# Reading the interface between a minibinder and a beta-strand repeat protein

The target is a DUF4097 family beta strand repeat-containing protein from Streptomyces.

Target sequence: MPTSQTLTASTSGPVRAHITSPVGTVTVTIDPALTHATLTVHTPNDDGAFAEAVVNTTLNEAPATGMPSLIADIPEPRSGTNHPGGHSPITVDVRLPGDESAVRLTTNDADLRVHGYLHDLRFTTNSGSLHAEGVHTLAAVTGAGRVEVQRIDHSLDVAVVTGDVSIGAYNGTSCRIHTGTGDISITATPAATGDMEIITRSGHITARGTSSLNEHVTVLQPISP

Starting minibinder, 63 residues: SDIEEFEKLPFKKAKKVFPKMLEKHEGDDEAQEIIFLAYAKKLKEFIENQEDDEFGDDDFSDN

The two are predicted to dock like this:
Amino acid sequence: MPTSQTLTASTSGPVRAHITSPVGTVTVTIDPALTHATLTVHTPNDDGAFAEAVVNTTLNEAPATGMPSLIADIPEPRSGTNHPGGHSPITVDVRLPGDESAVRLTTNDADLRVHGYLHDLRFTTNSGSLHAEGVHTLAAVTGAGRVEVQRIDHSLDVAVVTGDVSIGAYNGTSCRIHTGTGDISITATPAATGDMEIITRSGHITARGTSSLNEHVTVLQPISP
Amino acid sequence: SDIEEFEKLPFKKAKKVFPKMLEKHEGDDEAQEIIFLAYAKKLKEFIENQEDDEFGDDDFSDN
């Protein structure tokens, strides 16, 4: 019997969600028909460390002028064992009303997938990939994993130790992308302006549509001729 | 060492000098890796400790 918990914001409308989820898979969905943000945490396990983490998940709400803050804490499972090769069986489904919401997700070992448009996204992990449809402002750091975003409208700052970065449509004014090992692909639209700094220590950079930008593109250690 | 001084910098200062630090250590793979990891750690800590009133602002501009 699986273990699941759904927690709902008490205030309607968009939120600033601060989520700590050390392990698992996180999906954020922007749902225009939704009135209150929800967080559902699930595992197929009916007892043990993962089930305890689900049951002990907390959601707190801090009222503020304008958009309230949600603070979600999914505890780290107590098993103390390595997570060998596979993801934790914890899934986190976050559903947010409207496209004004913001998310900060802090993980150790989790993937993040975003459906719809977020105004602000902050993602930090030691291991895990980001896939997002559209973001106004993005900051992300991963040790190992891919960062793929279809649209950026304002700014981005991304650091990836090992893994590729792909930005499908960049409409912003400030771009910083840094990889240790990995390829970087970005396509700027005619609306893009301002500064672009793209550095890989080892990898290939493909930057398209950037001729009108103040771009600084550097490959520090080209691998192949 | 200049790498130890870099590791002590707050993120906003480290952001400004980071490309120059990598260029200064061109050809030294081990030094560049340490500098990159230090920068990534600073950005991660900056994101994780950011105040709510800065959430959603353009906090990537130099100021």

The site runs across the target's strands, where hydrophobic Ala139, Val141 and Val161 lie among charged Arg122, Asp157 and Arg176. The binder covers it with helices 2 and 3 and an acidic tail. All structures and binding outcomes here are predicted from modelled complexes, not measured.

## The tail and the helical face

Problem: What does F60Y do in the binder's tail?

Solution: Predicted affinity is about unchanged, so the start remains the running best. Phe60 lies against target Arg122, Ala139 and Asp157, while tyrosine, with its added hydroxyl, rests on target Thr137.

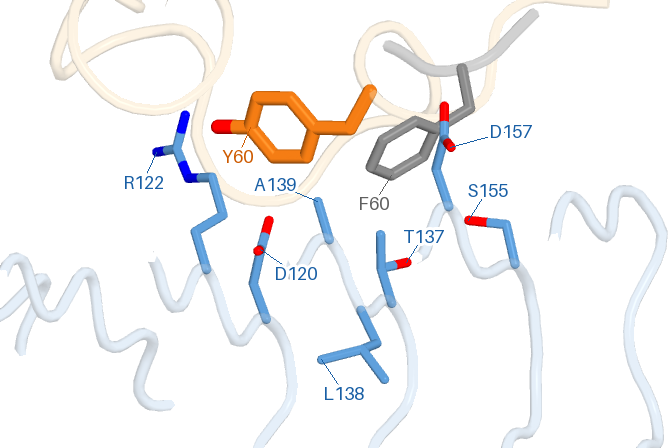
F60Y, with the old side chain gray, the new one orange, and target residues including Arg122, Thr137 and Asp157 blue. The close-ups each come from a single predicted structure, whose polar contacts are dashed; the description keeps to bonds found in a majority of the models.

Problem: How does K15V+I47L, spanning helices 2 and 3, fare?

Solution: The mutant scores far below the running best. Val15 still touches target Arg176. Leu47 keeps target Thr124 and Ala139 but loses Arg122, Ala140 and a backbone hydrogen bond to Arg104. Isoleucine's branching may fit better, though neither substitution is tested alone.

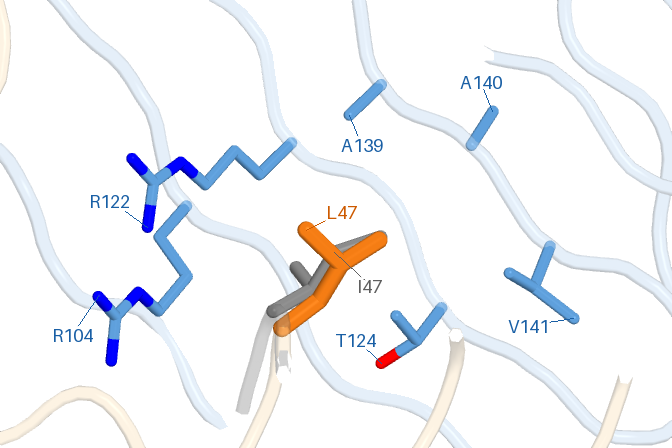
I47L among target Arg104, Arg122, Thr124 and Ala139.

Problem: Does shortening a tail acid with E54D matter?

Solution: The modelled interaction holds steady. Either acid only grazes target Arg122, and new hydrogen bonds elsewhere bring no evident benefit.

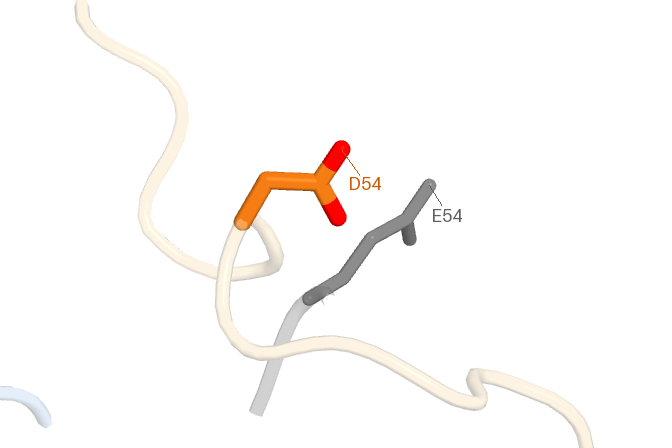
E54D, with the old binder overlaid on the new pose.

Problem: What follows from K15R in helix 2?

Solution: Predicted affinity increases, making this the running best. Arg15 keeps the contact with target Arg176 and adds a salt bridge to target Asp157, while binder Phe60 gains a backbone hydrogen bond to that same arginine. The longer reach to the acid plausibly outweighs having two positive charges close together.

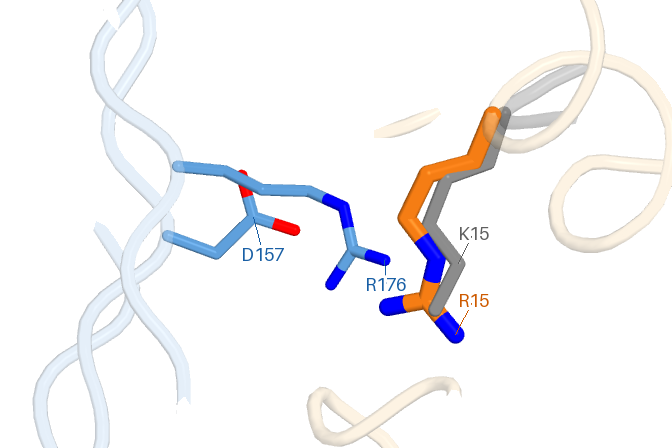
K15R beside target Asp157 and Arg176.

Problem: What if R15E reverses that charge?

Solution: The modelled interaction gets weaker, so Arg15 stays. Glu15 forms a salt bridge with target Arg176 but sits near the negative Asp157, and several contacts shift elsewhere. Of these two target neighbours, the acid appears to be the more valuable partner.

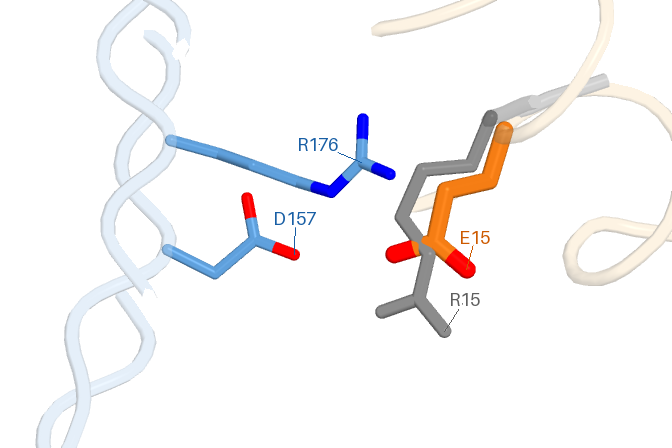
R15E beside target Asp157 and Arg176.

## Helix 3 and the loop beyond it

Problem: How does E48W+D62N, in helix 3 and the tail, compare?

Solution: It is far inferior by the score. Trp48 retains target Thr106 and makes a backbone hydrogen bond to Arg104, but gives up glutamate's packing and hydrogen bond with target Thr124. Asn62 loses a salt bridge to target Arg176. Either lost polar pairing could contribute, as could tryptophan's bulk.

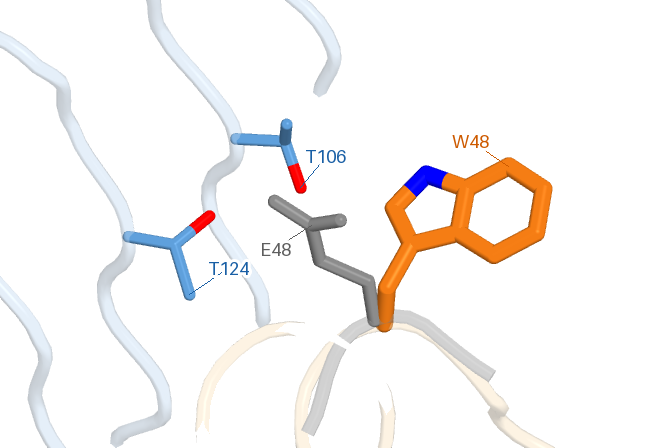
E48W against target Thr106 and Thr124.

Problem: What happens when D57N removes a tail charge?

Solution: The mutant scores level with the running best. Asp57 only brushes target Arg122 and Asn57 finds no lasting partner, so there is probably little to lose.

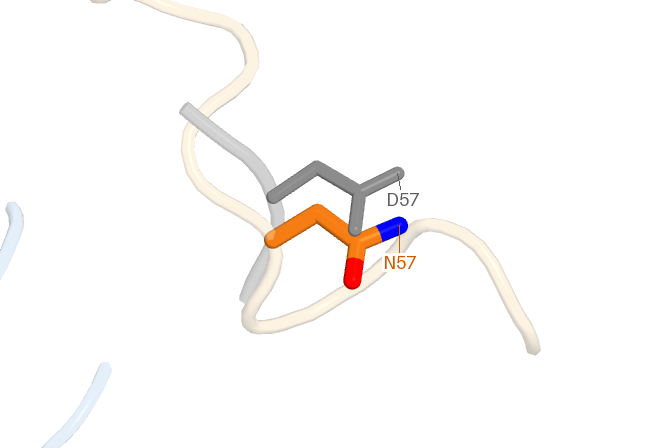
D57N, with no target residue near enough to draw.

Problem: What comes of Y39F+S61F, in helix 3 and the tail?

Solution: Predicted affinity decreases sharply, and the binder sits differently. Tyr39 rests on target His178, which Phe39 hardly reaches. Binder residue 61 moves from skimming target Ser174 to lying on Ala102 and Asp120. The missing hydroxyl, the new ring or both may be responsible.

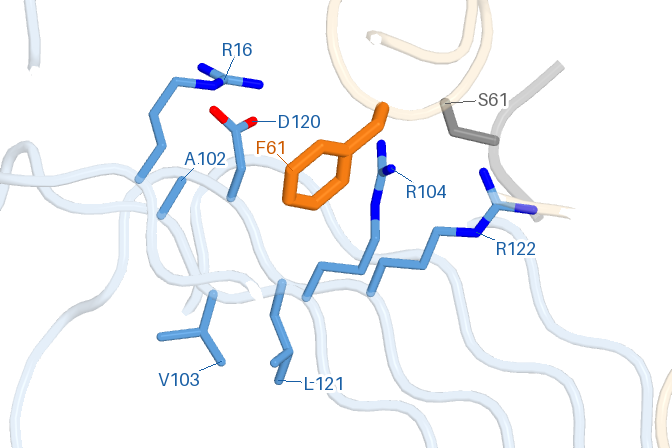
S61F near target Ala102 and Asp120, with the old binder overlaid on the new pose.

Problem: What is the effect of Q50E, just past helix 3?

Solution: Predicted affinity stays similar. Glu50 keeps the backbone hydrogen bond to target Arg104 but loses glutamine's hydrogen bond to target Arg122. Binder Asp62 also loses its salt bridge, suggesting that this pairing is dispensable.

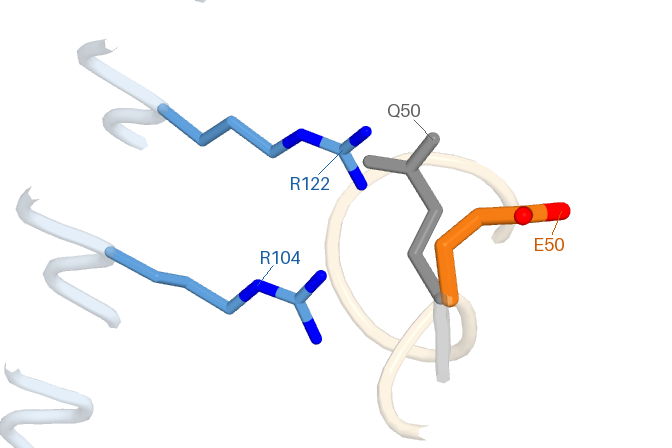
Q50E beside target Arg104 and Arg122.

## The tail tip and the rim

Problem: How does the tail tip take D62Y+N63Y?

Solution: The score hardly moves. Tyr62 trades the salt bridge with target Arg176 for a glancing contact with Asp195, and binder residue 63 has no stable partner before or after. Neither ring seems to find a surface to settle on.

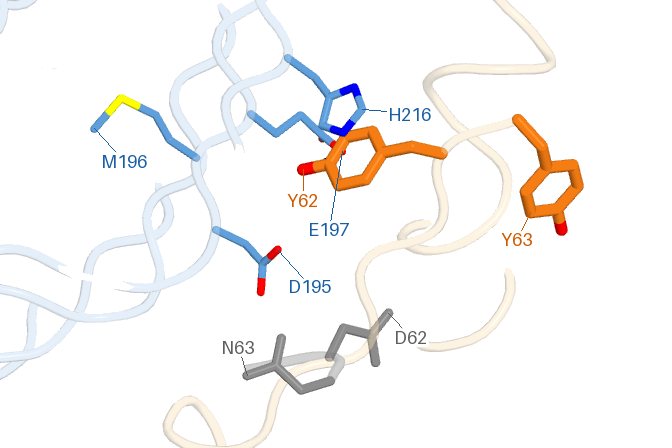
D62Y+N63Y near target Asp195 and Glu197, with the old binder overlaid on the new pose.

Problem: Does a smaller tail residue, D57S, change anything?

Solution: The modelled interaction is much the same. Ser57 skims target Asp120 and Arg122, remaining as peripheral as the aspartate it replaces.

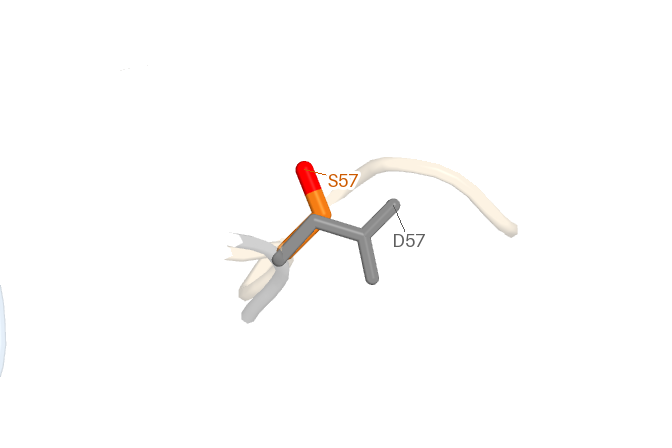
D57S, with no target residue within drawing distance.

Problem: Where does E23M in helix 2 rank?

Solution: It scores alongside the running best. Glutamate and methionine both lean on target Leu220, so the more hydrophobic side chain apparently adds little here.

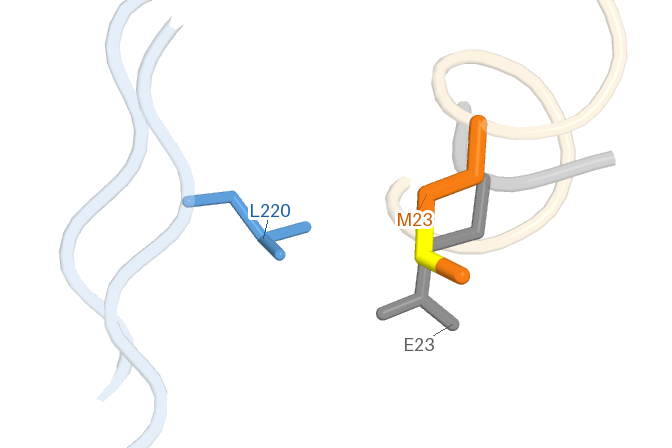
E23M against target Leu220.

## Along the target's strands

Problem: What if F55R swaps a tail ring for a charge?

Solution: Predicted affinity is essentially unaltered. Phe55 spreads over a patch including target Arg16, His18, Arg104 and Asp120, whereas Arg55 concentrates on a salt bridge to Asp120. That bridge, and a new one from binder Asp52 to target Arg104, may offset the lost packing.

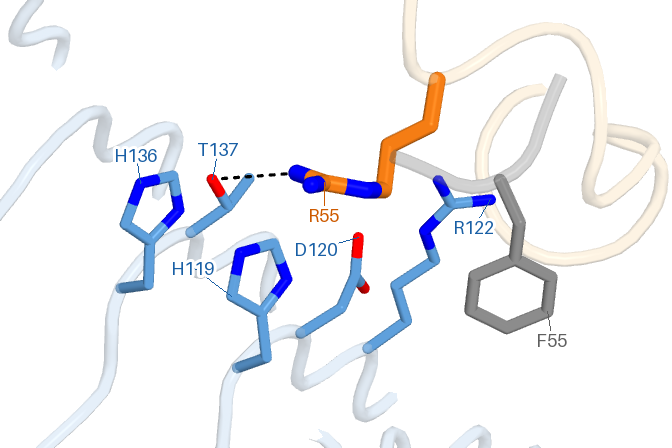
F55R near target Asp120 and Arg122, with the old binder overlaid on the new pose.

Problem: How does the tail respond to S61Q?

Solution: The mutant is comparable by the score. Serine's faint contact with target Ser174 gives way to an equally faint one with Asp195, so neither polar side chain appears to hold the tail down.

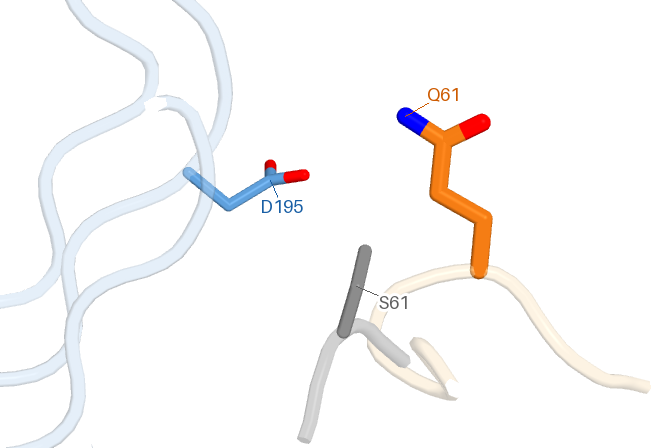
S61Q near target Asp195, with the old binder overlaid on the new pose.

Problem: What does D52L do early in the tail?

Solution: The modelled interaction keeps about the same strength. Asp52 hydrogen-bonds to target His18 and Ser69, while leucine nestles against both and reaches Ile71. Nonpolar packing seems to stand in for the polar bonds.

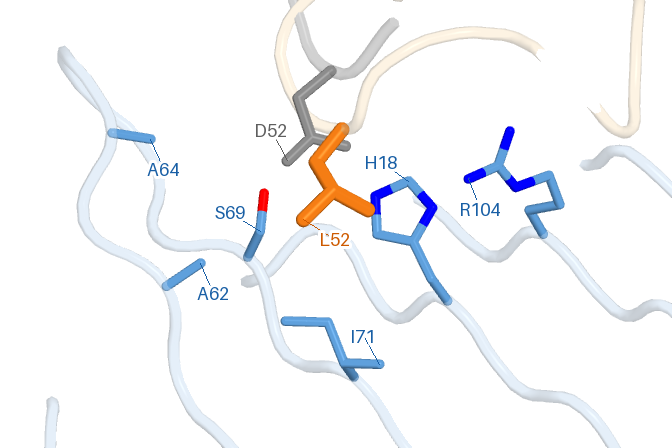
D52L among target His18, Ser69 and Ile71.

Problem: What results from L43K+D59F, in helix 3 and the tail?

Solution: The modelled interaction gets stronger, and both substitutions are kept. Lys43 preserves leucine's contacts with target Val141 and Asp157, adds Ala159 and forms a salt bridge with Asp157. Asp59 has no consistent partner in the K15R design, but Phe59 covers target Ala139 and Asp157. Lysine's nonpolar stem and charged tip plausibly suit this mixed surface, though its share cannot be separated from the ring's.

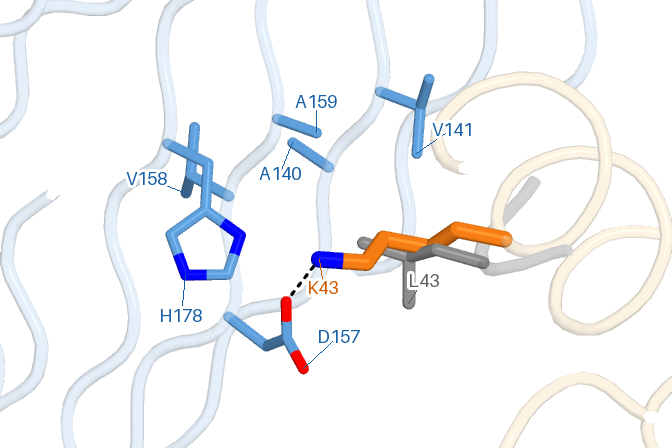
L43K among target Val141, Asp157 and Ala159.

## What this target wants from a binder

The best design overall carries K15R+L43K+D59F and scores far above the start.

Final sequence: SDIEEFEKLPFKKARKVFPKMLEKHEGDDEAQEIIFLAYAKKKKEFIENQEDDEFGDDFFSDN

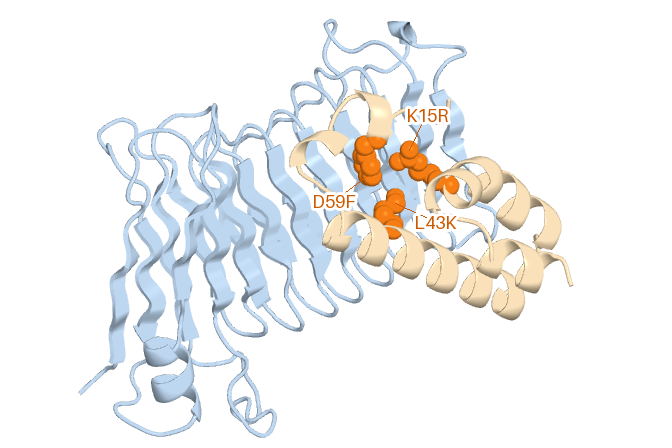
The whole final complex, with the target pale blue, the binder pale orange and the K15R+L43K+D59F side chains as orange spheres.

The predictions favor positive charge directed at target Asp157. Arginine at binder position 15 is the clearest case, and Lys43 with Phe59 is favored as a pair. Helix 3 supplies much of the remaining interface: aromatic Phe36, never varied, lies over target Val160, Val161 and His178; Tyr39 hydrogen-bonds to target His178; branched Ile47 meets target Arg122, Thr124 and Ala139; and Glu48 hydrogen-bonds to target Thr124.

They disfavor glutamate at binder position 15 and the pairs K15V+I47L, E48W+D62N and Y39F+S61F, so keeping Tyr39, Ile47 and Glu48 is the cautious choice. Binder position 23 and much of the tail accept different chemistry with little change in predicted affinity.